# Nanobody designs against a bacterial anti-sigma factor antagonist

Target, a bacterial anti-sigma factor antagonist: MVQGFSASTTHLDNGIVAVHLHGYLDAYTAPQLDEMLGSLVEQGVTRVIMDCAELEYISSAGLGVFMAHLEPLRSAGGDLKICSLNERIATIMDMLGFQHIFHITEHPDQAYAAFMQHPDRQ

Starting nanobody, numbered sequentially along the chain: QVQLQESGGGLVQSGGSLRLSCAASRNIDEIFLWGWYRQAPGNQRELVASIFGTELIFYVDSVKGRFTISRDIAENTVYLQMNSLNPEDTAVYYCKGVTFEGYEADAYWGKGTQVTVSS

Predicted structure:
Amino acid sequence: MVQGFSASTTHLDNGIVAVHLHGYLDAYTAPQLDEMLGSLVEQGVTRVIMDCAELEYISSAGLGVFMAHLEPLRSAGGDLKICSLNERIATIMDMLGFQHIFHITEHPDQAYAAFMQHPDRQ
Amino acid sequence: QVQLQESGGGLVQSGGSLRLSCAASRNIDEIFLWGWYRQAPGNQRELVASIFGTELIFYVDSVKGRFTISRDIAENTVYLQMNSLNPEDTAVYYCKGVTFEGYEADAYWGKGTQVTVSS
């Protein structure tokens, strides 16, 4: 069964890119996201917001993509911030202790504001 | 169904070292995350270190450079090497494992092992 997944980008001020996730992120769809994030890094993007407002489900493979890109972005002076998790995914993030590892906010405006509080972490 | 058992706790003087072990009761093919947590009296349980898969490791700032998490895949065992211990490290240390089946995750906790660091 093909499960729907898409990701799109919005380039914001100050070099920040929002990645809008939609649908199901799992072993079959995670390569799409991994390739997109890699392309952004090749373009010099270091400040990423993962907008999960339309993300319905995530598996370990999907979470693996988030984890794989976190340290490279931070080492480049930026970050990978997560926002707008639904209750199901937020419960998984809490179970994994990800609130101690990732910067997670309820709304994308909060993630954007957090980048502005630490401009040197571009 | 999955049982985790910690060992290696005890009493140690400040500046000393301990190695904690956490073993699963049976073969677990898909523990996605192993974590060490600790809880001091009167405090909430807090994350200390995590290992994701084979190579992604996280440490809280208070233990970086002093603690090392590692795993033995063949034995389904994770370790926490704790060096340069100080009294603030005194706590019950808990092992945590998280498994996935599709989009569903389950967490398993060990019973804890006491670490006491005397001044």

Every structure and effect described here is predicted, and none rests on a binding measurement.

## Phe52→Leu and Phe100→Trp

Editing the nanobody with Phe52→Leu in CDR2 and Phe100→Trp in CDR3 is predicted to diminish binding. Leu52 keeps target Met67 but loses Phe98 and Ile101. Trp100 adds target Ile58, while binder Tyr103 loses its hydrogen bond to target Asp26. Either edit could be responsible, and the starting nanobody remains the parent sequence.

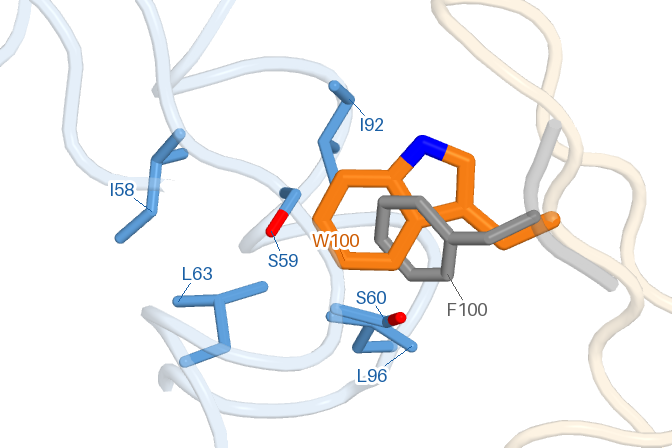
Phe100→Trp, with the old side chain gray, the new one orange, and target residues including Ile58, Ser60 and Ile92 blue. Dashes in these pictures mark polar contacts in a single prediction; the text counts only contacts that most of the models share.

## Phe58→Lys and Tyr103→Phe

With Phe58→Lys in CDR2 and Tyr103→Phe in CDR3, the design is far less likely to bind, by the model. No reliable binding arrangement emerges, so any explanation is inferred from the parent sequence. Lysine would bring a charge against the target's hydrophobic Ile101, and phenylalanine lacks the hydroxyl to hydrogen-bond with target Asp26.

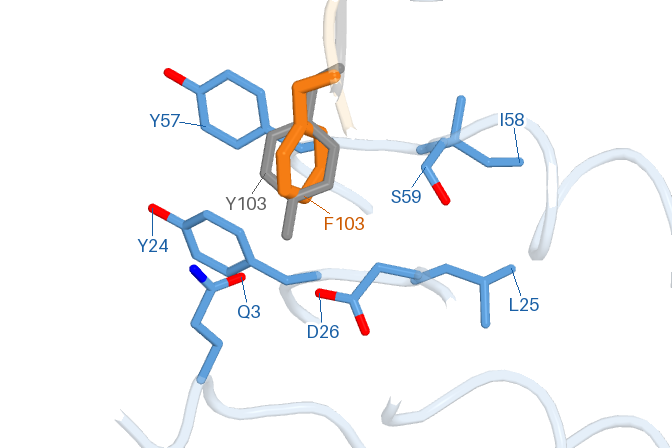
Tyr103→Phe, overlaid on the parent sequence's pose near target Tyr24, Asp26 and Tyr57.

## Phe32→Val and Phe100→Gly

Phe32→Val in CDR1 and Phe100→Gly leave predicted affinity about the same, and neither is kept. Both positions lose steady contact, including the rings' hold on target Met67, Leu96, Leu63 and Ile92. The nanobody shifts, and its Glu101 hydrogen-bonds to the side chain and backbone of target Ser60, which may offset the lost packing.

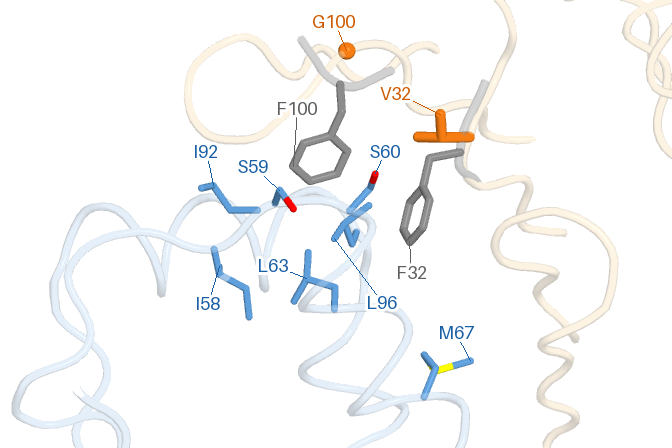
Phe100→Gly and Phe32→Val beside target Ser60, Leu63, Met67 and Ile92.

## Phe58→Leu and Phe100→Leu

Predicted affinity is much lower with Phe58→Leu and Phe100→Leu. Leu58 still meets target Ile101 and adds Met67, but Leu100 retains only target Ile92, giving up Ser59, Ser60 and Leu63. Binder Tyr103 also lets go of target Asp26. Hydrophobic character alone appears insufficient at one or both edited positions.

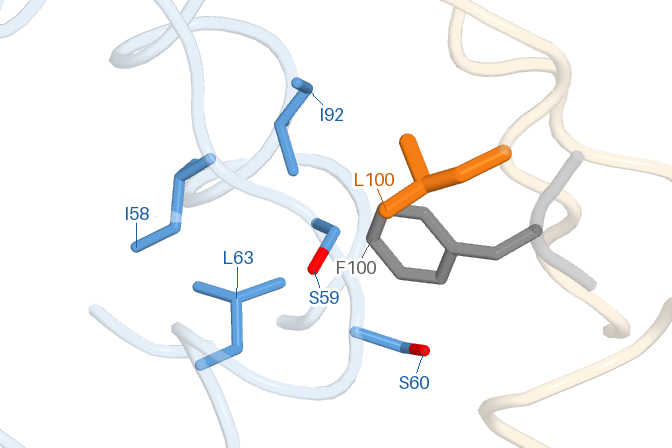
Phe100→Leu with target Ser59, Ser60, Leu63 and Ile92.

## Phe100→Val

On its own, Phe100→Val is predicted to impair binding. The short side chain reaches only target Ile92, and binder Tyr103 loses its bond to target Asp26. Withdrawing from target Ser59 and Ser60 without a polar replacement may cost more than a new salt bridge, from binder Lys64 to target Glu71, returns.

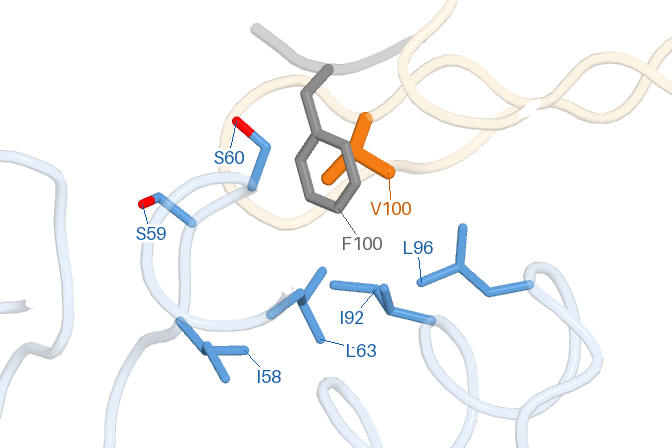
Phe100→Val near target Ser59, Ser60 and Ile92.

## Tyr103→Thr and Ala105→Gly

The CDR3 edits Tyr103→Thr and Ala105→Gly lower predicted affinity. Threonine keeps target Tyr57 and hydrogen-bonds to Arg88, but gives up Tyr24, Asp26, Ile58 and Ser59. Binder position 105 only grazes target Ile92 and Met95 either way. Lost aromatic surface or a more flexible loop could explain the decline.

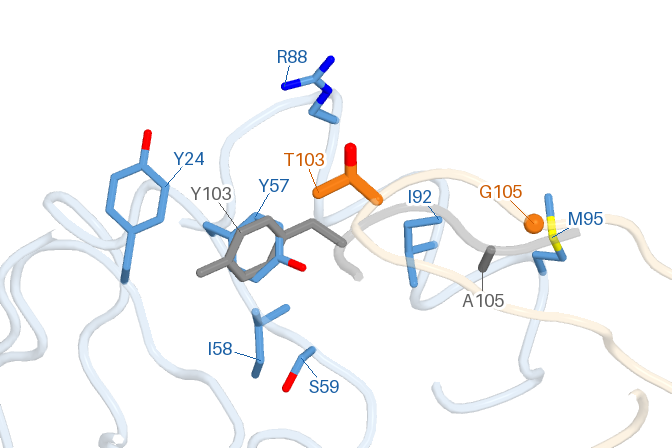
Tyr103→Thr and Ala105→Gly among target Tyr57, Arg88, Ile92 and Met95.

## Leu56→Phe and Phe100→Met

Combining Leu56→Phe in CDR2 with Phe100→Met makes the nanobody less likely to bind, by the model. Phe56 extends from target Met67 to Gly64 and Ala68. However, Met100 loses target Ser60, and binder Tyr103 leaves target Tyr24 and Asp26. These losses may outweigh the added helix contact.

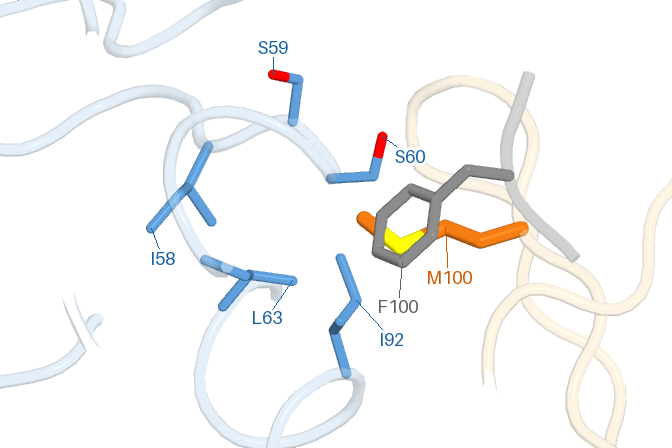
Phe100→Met alongside target Ser59, Ser60, Leu63 and Ile92.

## Phe100→Glu

Phe100→Glu is predicted to boost binding, and this design becomes the parent sequence. Glutamate gives up target Leu63 and Ile92 but hydrogen-bonds to both the backbone and side chain of target Ser60. That serine lies at the start of a helix, where exposed backbone amides often suit a carboxylate. Binder Tyr103 again loses target Asp26, so that bond appears dispensable.

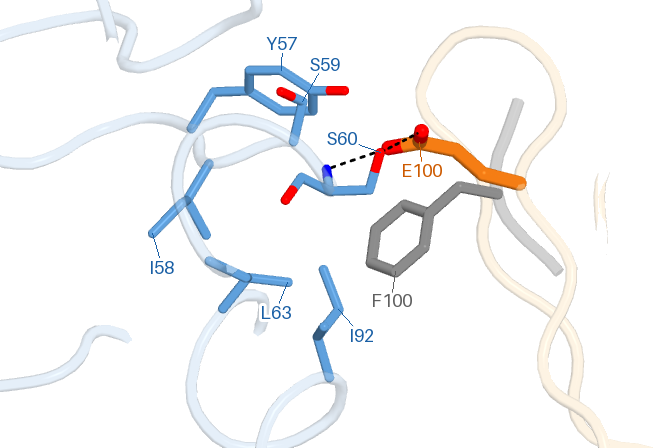
Phe100→Glu with target Ser59, Ser60, Leu63 and Ile92.

## Phe32→Glu and Tyr103→Trp

Together, Phe32→Glu and Tyr103→Trp are predicted to diminish binding. Glu32 finds no stable partner where phenylalanine met target Ser60 and Leu96. Trp103 trades target Tyr57 and a backbone hydrogen bond to Arg88 for Tyr24. The nanobody also moves, pulling its framework Leu47 off target His100 and Ile101, so the cost may be spread across the interface.

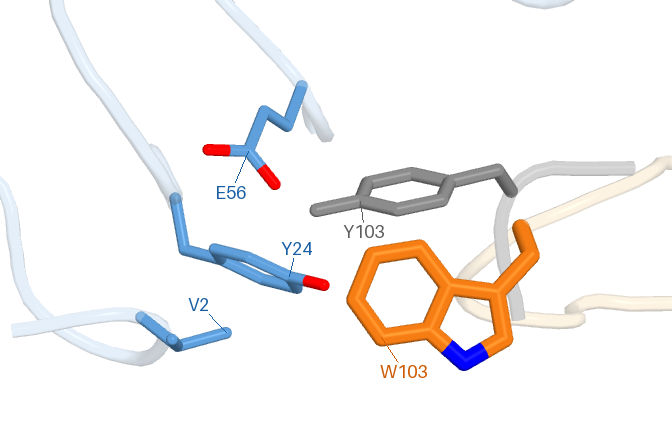
Tyr103→Trp near target Val2, Tyr24 and Glu56, with the old binder overlaid on the new pose.

## Leu56→Tyr and Tyr103→Arg

Predicted affinity is higher with Leu56→Tyr and Tyr103→Arg, and both enter the parent sequence. Tyr56 covers target Met67 and Ala68, as leucine does. Arg103 preserves target Tyr57 and the backbone bond to Arg88 while adding Tyr24, plausibly because arginine sits well against aromatic rings. Binder Phe58 also gains target His100. Neither edit can be credited separately.

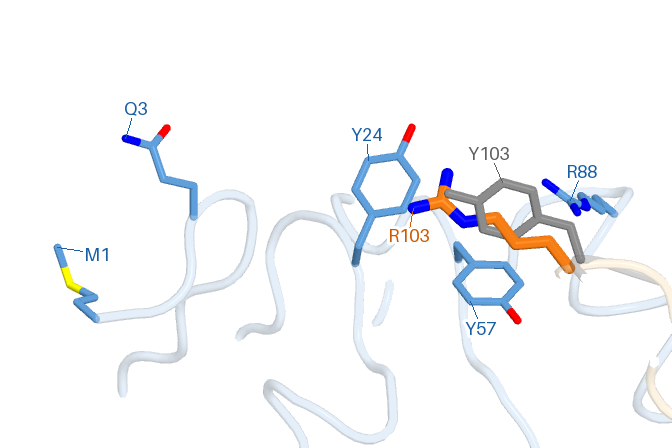
Tyr103→Arg beside target Tyr24, Tyr57 and Arg88.

## Phe32→Val

Phe32→Val alone leaves predicted binding essentially unchanged, so the parent sequence stands. Valine keeps target Ser60 and loses Leu96, suggesting that the ring contributes little here.

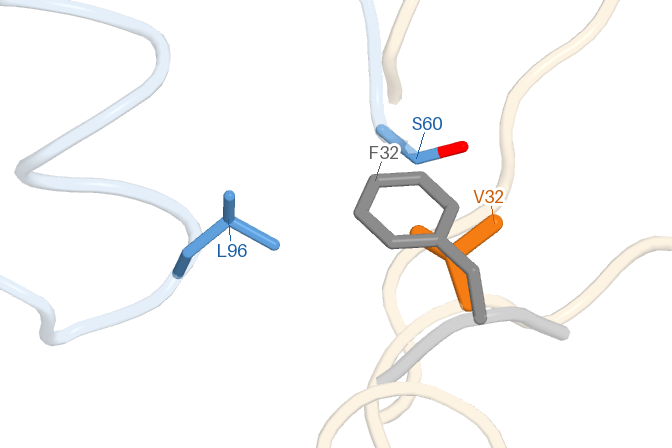
Phe32→Val with target Ser60 and Leu96.

## Phe32→Val and Ala105→Phe

Pairing Phe32→Val with Ala105→Phe is predicted to improve binding, and both edits are carried forward. Where alanine only brushes target Met95, Phe105 spans target Tyr57, Ser59, Ser60, Ile92 and Met95. Because Phe32→Val alone is neutral on the same parent sequence, the gain points to Phe105, which probably fills space between the target's loop and helices.

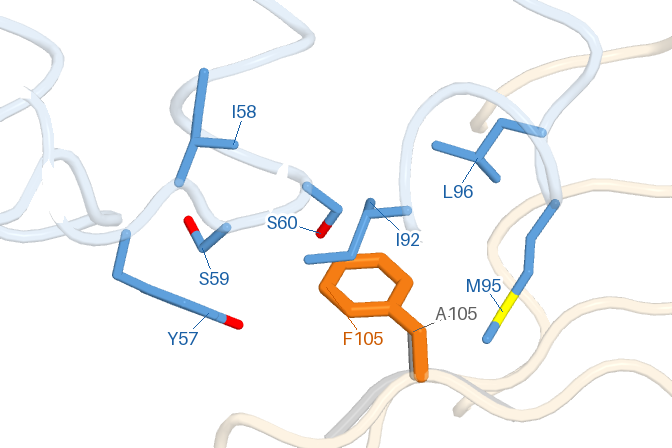
Ala105→Phe among target Tyr57, Ser59, Ser60, Ile92 and Met95.

## Tyr56→Lys and Arg103→Phe

With Tyr56→Lys and Arg103→Phe, the design is less likely to bind, by the model. Lys56 holds target Met67 but loses Ala68. Phe103 loses target Tyr24 and a backbone hydrogen bond to Tyr57. Thinner contact at either site could account for the drop.

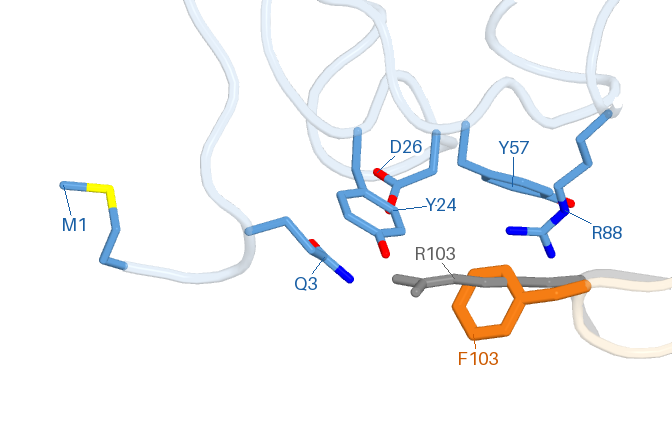
Arg103→Phe near target Tyr24, Tyr57 and Arg88.

## Phe58→Asn and Glu100→Leu

Phe58→Asn and Glu100→Leu are predicted to impair binding severely. Asn58 keeps target Ile101 but loses His100. Leu100 lies against target Ser59 and Ser60, yet its side chain cannot make glutamate's hydrogen bonds. Both losses plausibly contribute.

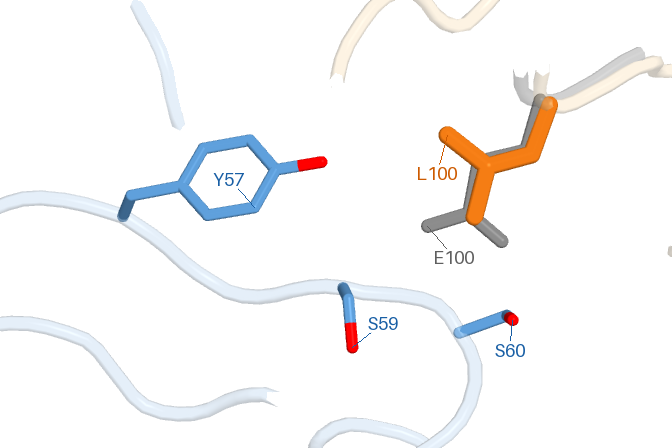
Glu100→Leu beside target Tyr57, Ser59 and Ser60.

## Glu104→Asp and Asp106→Asn

The CDR3 edits Glu104→Asp and Asp106→Asn make no clear difference to predicted affinity and are not kept. Asp104 loses a faint contact with target Arg88, while position 106 skims target Met95 either way. Both positions seem peripheral.

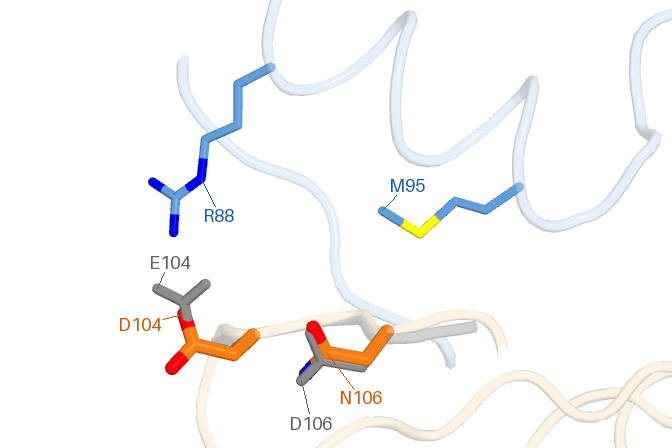
Asp106→Asn and Glu104→Asp with target Arg88 and Met95.

## Val32→Ile and Phe105→Met

Predicted binding holds roughly level with Val32→Ile and Phe105→Met, and the parent sequence is retained. Ile32 still touches target Ser60. Met105 loses target Tyr57 but covers Ser59, Ser60, Ile92 and Met95, suggesting that hydrophobic bulk matters more here than aromaticity.

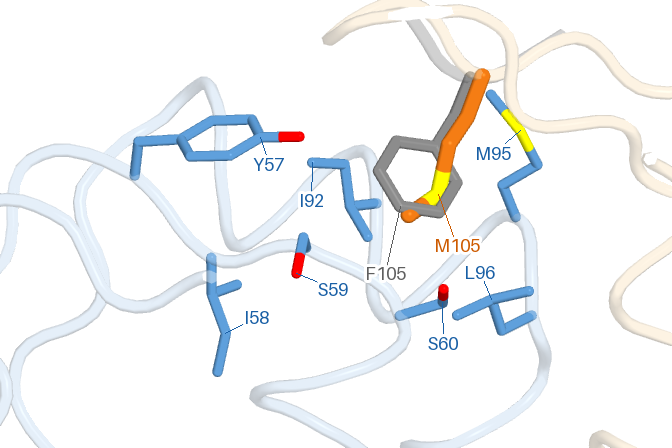
Phe105→Met among target Tyr57, Ser60, Ile92 and Met95.

## Phe58→Ser and Gly102→Ala

Phe58→Ser, with Gly102→Ala in CDR3, lowers predicted affinity. Ser58 keeps target Ile101 but loses His100, and Ala102 loses glycine's slight contact with target Tyr57. The missing ring is a plausible cause, although replacing glycine could also strain the loop.

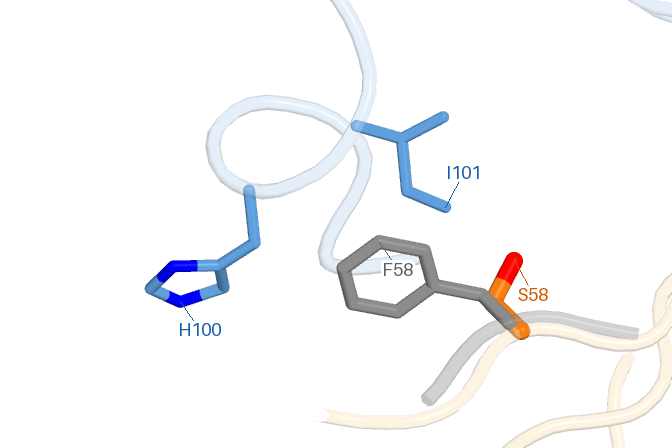
Phe58→Ser beside target His100 and Ile101.

## Phe32→Val, Leu56→Tyr, Phe100→Glu, Tyr103→Arg and Ala105→Phe

The best design overall carries these five edits. Its predicted affinity is far higher than the starting nanobody's, and its interface is modelled with confidence.

Final sequence: QVQLQESGGGLVQSGGSLRLSCAASRNIDEIVLWGWYRQAPGNQRELVASIFGTEYIFYVDSVKGRFTISRDIAENTVYLQMNSLNPEDTAVYYCKGVTEEGREFDAYWGKGTQVTVSS

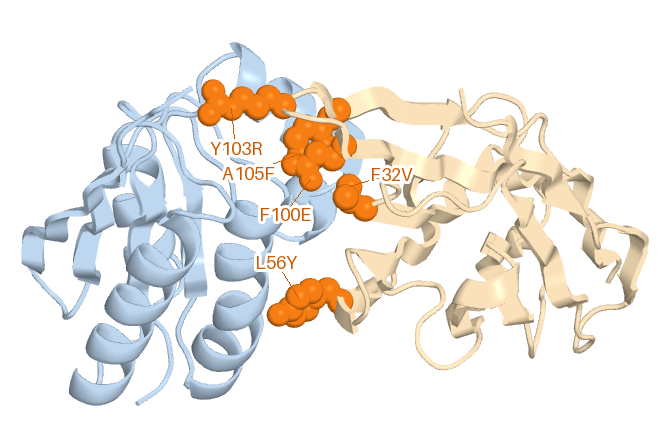
The whole final complex, with the target pale blue, the binder pale orange and the side chains that differ from the start as orange spheres.

## What this target wants from a binder

In CDR3, the predictions favor glutamate at position 100 to hydrogen-bond with target Ser60, and a large hydrophobic side chain at 105, phenylalanine or perhaps methionine, against target Ile92 and Met95. They also favor binder Arg103 against target Tyr24 and Tyr57, and binder Tyr56 over target Met67 and Ala68, though these two are supported only as a pair.

In CDR2, the predictions favor keeping the aromatic rings. Binder Phe52 covers target Leu63, Met67, Leu96 and Phe98, and binder Phe58 meets target His100 and Ile101. Every design that replaces Phe58 has lower predicted affinity, although each carries a second edit. Binder Leu33, Leu47, Lys96, Val98 and Ala107 complete the modelled interface but are untested.

Binder position 32 accepts phenylalanine, valine or isoleucine, and 104 and 106 tolerate conservative edits. By the model, the choices to avoid are non-aromatic replacements for Phe58, aliphatic side chains at 100, and a side chain at 105 too small to settle against the target.